# An antibody Fv against the strand face of MipA

The binder covers a surface of the structural protein MipA, from Moraxellaceae, that is built from neighbouring strands and their adjoining loops. Hydrophobic and aromatic side chains lie there beside several positively charged ones. The binder is an antibody Fv with a heavy and a light chain. All structures and outcomes described here come from computer prediction, and none has been tested in the laboratory.

Target sequence, possibly one domain of the protein: MVGTSYMRITPYGGFKAQVETDALGRSDGTSAKVAHLSRFKAMDDKITIYPELGLQWYNDKYNNYYFGVSEQESRRTGIKAYNADSSITPYVNVSASYAISPRWSAFISQHLEYLSDEQKDSPLVDNRVDSKTKIGFNYQF

Starting design: VH: QVQLVESGGGVVQPGGSLRLSCAASGFTFSSSDMHWVRQVPGKGLEWVAIIDQNSKFIYYADSVQGRFTISRDNSKKTLFLRMNSLRAEDTAVYYCAKELSPKLTLDYWGQGTLVTVSS VL: DIQMTQSPSTLSASVGDRVTITCRASQGIKNSLAWYQQKPGKAPKLLIYKASTLQSGVPSRFSGSGSGTEFTLTITSLQPEDFATYYCQQYYESPTFGQGTKVEIK

Predicted structure:
């Protein structure tokens, strides 16, 4: 994905607008978001927490790549064919990082997204709320 | 003792590109939010860009948005500014500065590096 | 953007004088204001933040006051090393600087 973003600092936190598109041609999908971001530091700046709340737009190509089932895929898998339109979904994300040492940090991220009718009607979707957890480590040379 | 040393300034034609570097020492770079601020010789200060310790908050002045890219390499304790599509009004001394977190004030500054955009 | 206007633009003073510099914000910024000192050929140096809090290592002859839209920097007894240009900066939102006040030898 290749994209561009704009963020503005306000007294109420940062406001971000971002557009991303698939530069490699796999989905040809485009997504965009508007969001409020904050940043909080704790434990002598060893912990940084990033709450994010926003609206995510997905075009039809994006939604069909992740939620659609083509006629060809339906024949191969037995799953019912489905064609999705564009959508807008609210989300919340909370990320945190912890400085283990000057060179090592750990991070965790929890993302919750309330799926649109276009997305939840896919045979690939069991739940209206999409929940993703990411955990990882960074080494800083 | 906190040190910030900028490099990469020089003379470039309009429409050209430059990459500035800022080497940091004497503080925990990976926990610090960093800024670029510029000053036209003999004139006032203009904020250019901000990057937080994790590169999750990246902010640009409207005058440089879309043309400049701030980045950092925490393992090498280095801050960068890639400047594309340079214009005459970008001619300035560019300072690297450390934020007095969380307040967006700048407690340590480098010596500056001069960028001249001239045909 | 919040515009910061300093006055005077230039100030002539003698060693020992009491010097006052003002900074006006185009909208309320509470106490989110810093003052910097810059000598020729040097980078700015942080003097004051939160409108009135002295940065470590700054002489006590410097003081800041104000809130909202109007702020002052005062030097109670000007020293030879205080001849410089002074800038205010708001950090209530996207940072902006005043145009500077040059303090010169009379």
């Amino acid at each position: 994905m290749v994209g561009t973003s704009y963020m503005r600092i306000t007294p109420y936190g940062g406001f971000k607008a971002q557009v991303e598109t698939d530069a490699l041609g796999r989905s040809d999908g485009t997504s965009a978001k508007v969001a409020h971001l904050s940043r909080f530091k704790a434990m002598d700046d060893k912990i940084t927490i990033y709450p994010e709340l926003g609206l995510q737009w997905y075009n039809d190509k994006y939604n069909n790549y992740y939620f659609g089932v083509s006629e060809q895929e339906s024949r191969r898998t037995g799953i019912k064919a489905y064609n999705a339109d564009s959508s807008i979904t609210p989300y919340v994300n909370v990320s945190a990082s912890y400085a283990i040492s000057p060179r090592w940090s750990a991070f965790i991220s929890q993302h919750l997204e309330y799926l649109s009718d276009e997305q939840k009607d896919s045979p690939l979707v069991d739940n209206r709320v999409d929940s993703k957890t990411k955990i990882g480590f960074n080494y800083q040379f | 003792q906190v040190q910030l040393v900028e490099s990469g300034g020089g003379v470039v034609q309009p429409g050209g590109s430059l990459r500035l570097s800022c080497a940091a020492s004497g503080f925990t770079f990976s926990s610090s939010d960093m800024h670029w601020v510029r000053q036209v010789p003999g004139k006032g200060l203009e904020w250019v860009a901000i990057i937080d310790q994790n590169s999750k908050f990246i902010y640009y002045a409207d005058s440089v948005q879309g043309r400049f890219t701030i980045s950092r390499d925490n393992s090498k304790k280095t801050l960068f500014l890639r400047m594309n599509s340079l214009r005459a009004e970008d001619t300035a001394v560019y300072y690297c500065a450390k934020e007095l977190s969380p307040k967006l004030t700048l407690d340590y500054w480098g010596q500056g590096t001069l960028v001249t955009v001239s045909s | 953007d919040i515009q910061m206007t300093q006055s005077p633009s230039t100030l002539s003073a003698s060693v020992g004088d009491r010097v006052t510099i003002t900074c006006r914000a185009s909208q309320g910024i509470k106490n989110s204001l810093a003052w910097y000192q810059q000598k020729p050929g040097k980078a700015p140096k942080l003097l004051i933040y939160k409108a009135s809090t002295l940065q470590s290592g700054v002489p006590s002859r410097f003081s800041g006051s104000g809130s909202g839209t109007e702020f002052t920097l005062t030097i109670t007894s000007l020293q030879p090393e205080d001849f410089a240009t002074y800038y205010c900066q708001q950090y209530y939102e996207s940072p902006t600087f005043g145009q500077g006040t040059k303090v010169e030898i009379k």

Residues are numbered sequentially along each chain, without an antibody numbering scheme. Binder residues are marked heavy or light. Each round makes one mutation in the parent, the best design up to that point, and is judged against it.

At the start, heavy D33 and E99 form salt bridges with target R39, and heavy D33 also pairs with target K41. CDR-H2 lies across target L37 and Y50, while CDR-L3 meets target I9 to P11.

## The edge of CDR-H1

Round 1 changes S to G at heavy position 31, a mutation predicted to be tolerated, with no real gain. The serine only grazes target K41 and D45, and the glycine stays in faint contact with K41. Removing so marginal a side chain probably costs little. The parent keeps its serine.

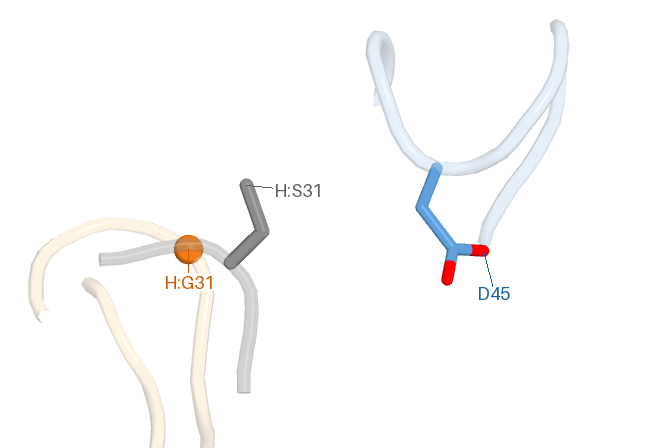
The S to G mutation at heavy position 31 near target D45, with the old side chain in gray, the new one in orange and target residues in blue. Here and below, any dashes link polar atoms that lie close in one sampled model; the text goes by what most predictions agree on, which may be fewer bonds.

## CDR-L3 and the aromatic side of CDR-H2

In round 2, S to N at light position 94 makes the design more likely to bind, by the model. The serine donates a hydrogen bond to the backbone of target I9. Asparagine also bonds to that backbone, adds a main-chain to main-chain hydrogen bond with I9, and rests against target R8. Its longer polar side chain seems well suited to an exposed stretch of target backbone. This variant becomes the parent.

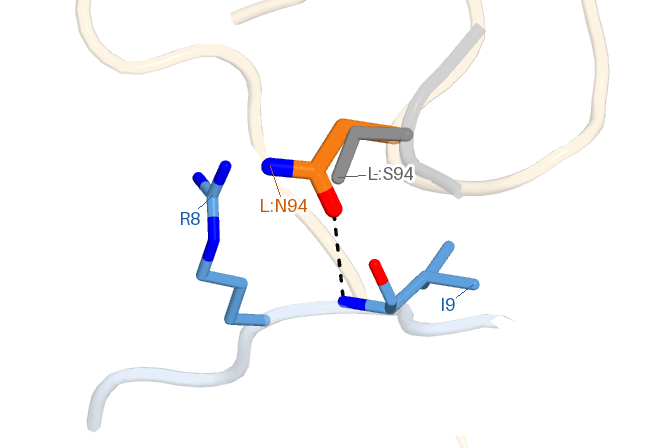
The S to N mutation at light position 94, with target R8 and I9.

Round 3 replaces F with Y at heavy position 57 and is predicted to bind better. The phenylalanine lies against target M7, I9, L37 and R39, whereas the tyrosine keeps to L37 and R39. Other residues take up the vacated surface: heavy W47 meets target I9, heavy Y59 meets target M7, and the backbone of heavy I58 bonds to target K16. Hydrogen bonds from heavy S30 to target Q140 and from heavy Q53 to target S97 disappear, as does the contact of heavy Q65 with target Y6. The new hydroxyl has no evident partner, so the benefit may come from this resettling. The tyrosine is carried forward.

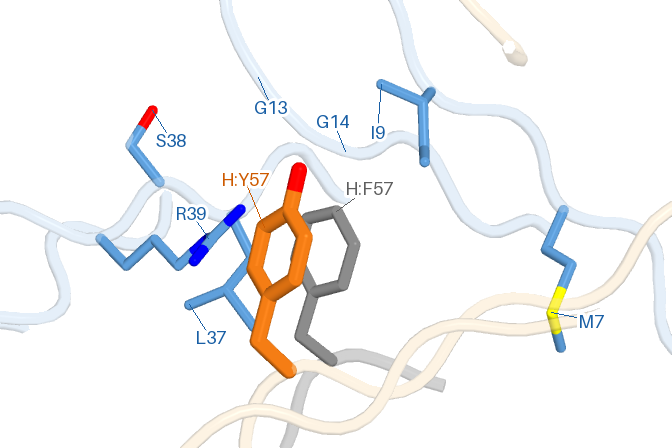
The F to Y mutation at heavy position 57, with target M7, I9, G13, G14, L37, S38 and R39.

Round 4, N to V at light position 94, is predicted to be damaging. Valine touches target R8 and I9 but makes neither the side-chain nor the main-chain hydrogen bond of asparagine. Farther away, heavy D62 and Q65 gain contacts with target Y6, while the bonds to target K16 and S5 are lost. Nonpolar contact appears to be a poor substitute for hydrogen bonding here, and the asparagine stays.

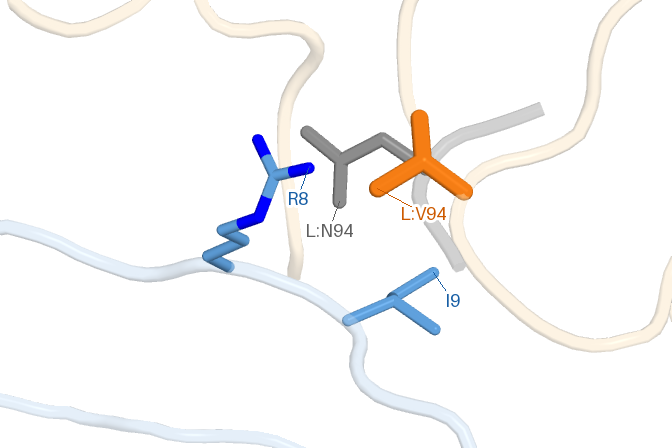
The N to V mutation at light position 94, with target R8 and I9.

With Y to F at light position 92, round 5 leaves predicted binding about the same. Either ring sits against target P11. Aromatic faces commonly pair well with proline, and the hydroxyl seems to add little. The parent is unchanged.

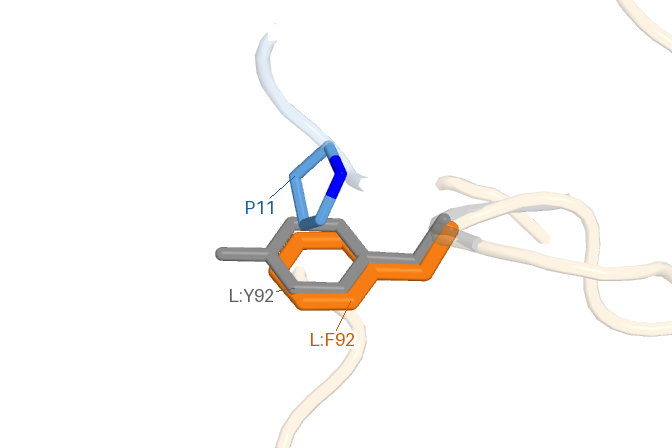
The Y to F mutation at light position 92, with target P11.

## Around target R39, K41 and Y50

Round 6 introduces D to P at heavy position 33, and the design becomes far less likely to bind, by the model. The aspartate forms salt bridges with target R39 and K41, but the proline variant cannot be placed reliably on the target. Proline removes the negative charge and also constrains the backbone, and either effect could be responsible. The aspartate is retained.

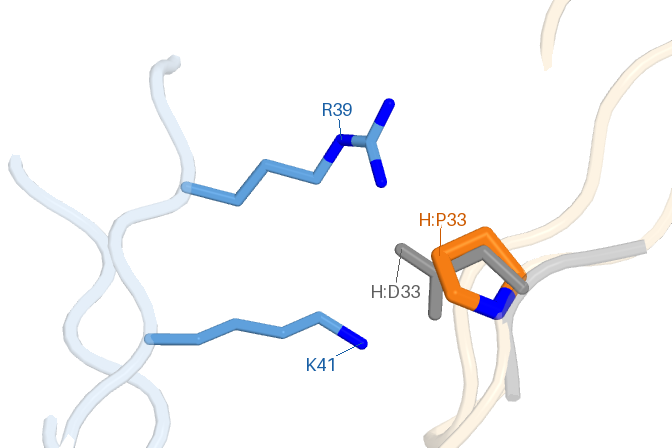
The D to P mutation at heavy position 33, with the variant laid onto the earlier design's pose beside target R39 and K41.

In round 7, K to M at heavy position 56 is predicted to be neutral. Both side chains lie against target Y50, and heavy N54 gains contact with that ring as well. In this parent, a long aliphatic chain appears to serve with or without a terminal charge. The lysine remains.

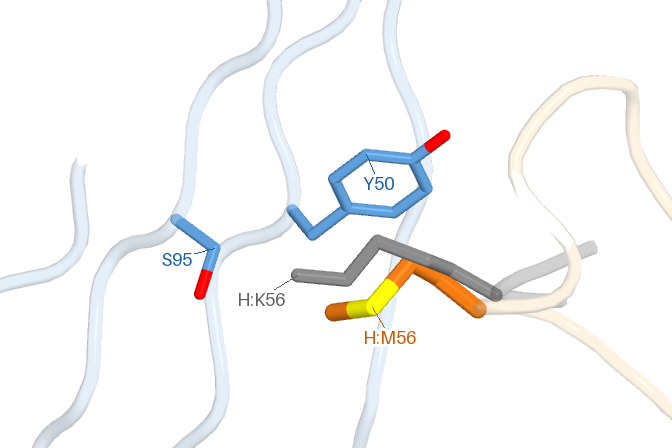
The K to M mutation at heavy position 56, with target Y50 and S95.

Round 8 exchanges S for A at heavy position 101, with little effect on predicted binding. The serine only brushes target K41 in this parent, and alanine has no persistent target contact. Among other small shifts, the backbone of heavy S31 bonds to target K41, while heavy K103 comes near the like charge of target R39. The serine hydroxyl seems dispensable, but the mutation brings no advantage and is not kept.

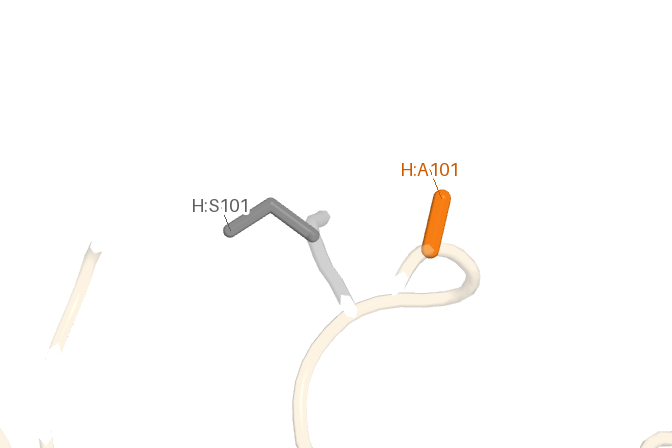
The S to A mutation at heavy position 101, with the old binder laid onto the new pose and no target residue close enough to be drawn.

## Light position 94 and the CDR-H2 loop

The design in round 9, with N to G at light position 94, is predicted to bind worse. Glycine preserves the main-chain bond to target I9 but gives up the side-chain bond and the contact with target R8. Heavy-chain hydrogen bonds to target Q140 and S97 appear, while heavy D33 loses target K41, heavy W47 leaves target I9, and heavy N54 no longer bonds to target Y50. Taken with serine and valine, this suggests that asparagine is favored for combining both kinds of hydrogen bond with the R8 contact. The parent stands.

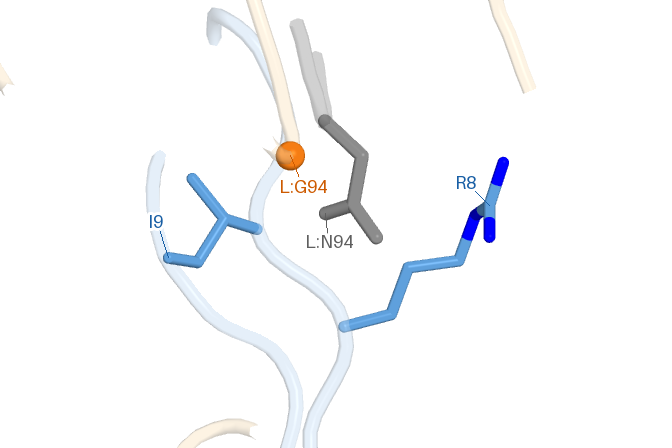
The N to G mutation at light position 94, with target R8 and I9.

Round 10 changes N to G at heavy position 54 and is predicted to be advantageous. The asparagine's hydrogen bond to target Y50 is lost, and glycine lies only loosely near target Y50 and S97. However, heavy K56 now reaches target L37 and forms a salt bridge with target E52, and heavy S31 settles against target D45, although heavy N74 leaves target Q140. Glycine may give the loop the room or flexibility to seat its neighbours better. This design is the new parent.

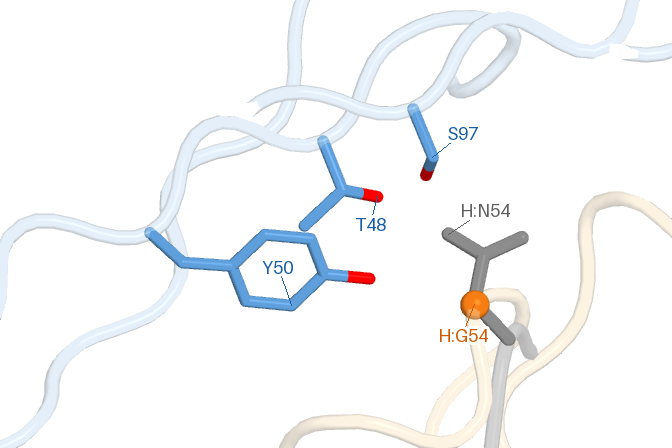
The N to G mutation at heavy position 54, with target T48, Y50 and S97.

For round 11, Y to D at heavy position 57, the model predicts much worse binding. The tyrosine spans target G14, L37, S38 and R39. Aspartate instead touches target Y50, and the binder shifts, losing the salt bridge from heavy D33 to target K41 and the packing of heavy S31 and D52. Although target R39 is nearby, this site seems to need the broad ring that phenylalanine and tyrosine provide more than a negative charge. The tyrosine stays.

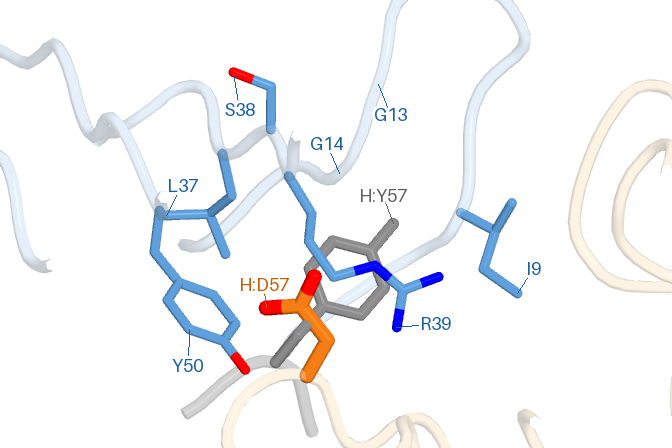
The Y to D mutation at heavy position 57, with target I9, G13, G14, L37, S38, R39 and Y50.

## CDR-H1, CDR-H3 and CDR-L1

S to F at heavy position 31, in round 12, is predicted to be tolerated without improvement. Serine touches target D45, and phenylalanine extends the contact to target K46 and A99. The contacts do not explain why this added surface brings nothing. Since glycine is also neutral in an earlier parent, the position is probably a permissive rim site. Serine is kept.

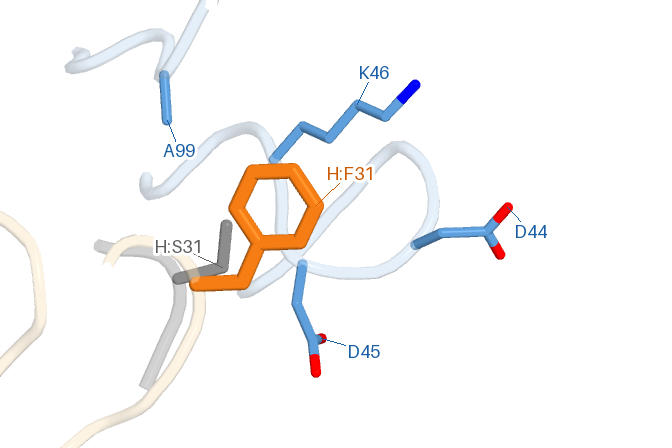
The S to F mutation at heavy position 31, with target D44, D45, K46 and A99.

Round 13 substitutes S with K at heavy position 101 and is predicted to be severely damaging. The serine now rests against target K41, whereas the lysine variant has no dependable placement on the target. Because alanine is accepted, loss of the hydroxyl is an unlikely cause. A long positive side chain may crowd the site or repel target K41. The mutation is discarded.

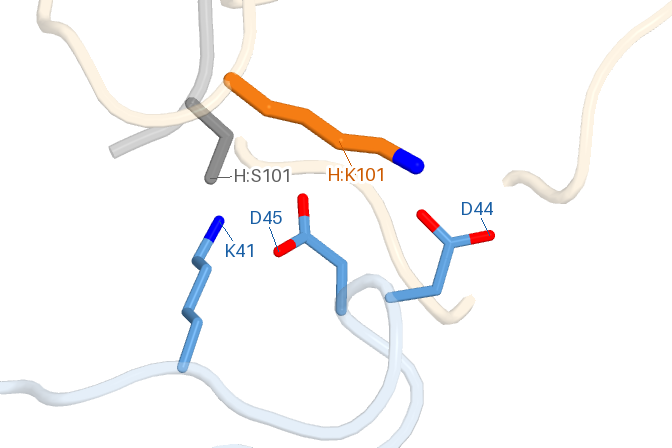
The S to K mutation at heavy position 101, with target K41, D44 and D45.

In round 14, S to H at light position 32 leaves the design about as likely to bind, by the model. Neither residue makes lasting contact with the target, which probably accounts for the indifference. The parent is retained.

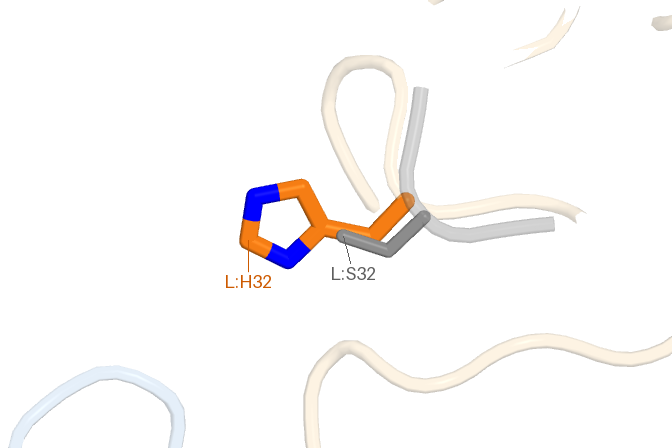
The S to H mutation at light position 32, with no target residue close enough to be drawn.

## The resulting interface

The best design is that of round 10, which combines light N94, heavy Y57 and heavy G54. It is predicted to bind far better than the starting design, and its interface is modelled with confidence.

Final design: VH: QVQLVESGGGVVQPGGSLRLSCAASGFTFSSSDMHWVRQVPGKGLEWVAIIDQGSKYIYYADSVQGRFTISRDNSKKTLFLRMNSLRAEDTAVYYCAKELSPKLTLDYWGQGTLVTVSS VL: DIQMTQSPSTLSASVGDRVTITCRASQGIKNSLAWYQQKPGKAPKLLIYKASTLQSGVPSRFSGSGSGTEFTLTITSLQPEDFATYYCQQYYENPTFGQGTKVEIK

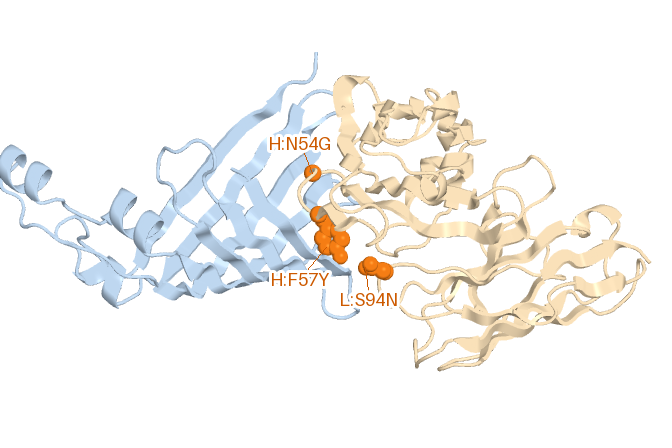
The whole final complex, with the target in pale blue, the binder in pale orange and side chains that differ from the start as orange spheres.

The predictions favor acidic side chains opposite the target's basic residues: heavy D33 and E99 at target R39, with D33 also reaching target K41. Light D1 and E93 similarly pair with target R8, although only heavy D33 among these is probed by mutation. The modelled interface also calls for an aromatic ring at heavy 57, preferably tyrosine, over target L37 to R39, and for asparagine at light 94 to bond with the backbone of target I9.

Around target Y50, the predictions favor glycine over asparagine at heavy 54, beside a long side chain at heavy 56, where lysine can reach target E52. Either aromatic tested at light 92 suits target P11, and heavy 101 is best kept small. Heavy 31 and light 32 accept the mutations tried without gain. The choices to avoid, by the model, are valine or glycine at light 94 and, above all, proline at heavy 33, aspartate at heavy 57 and lysine at heavy 101.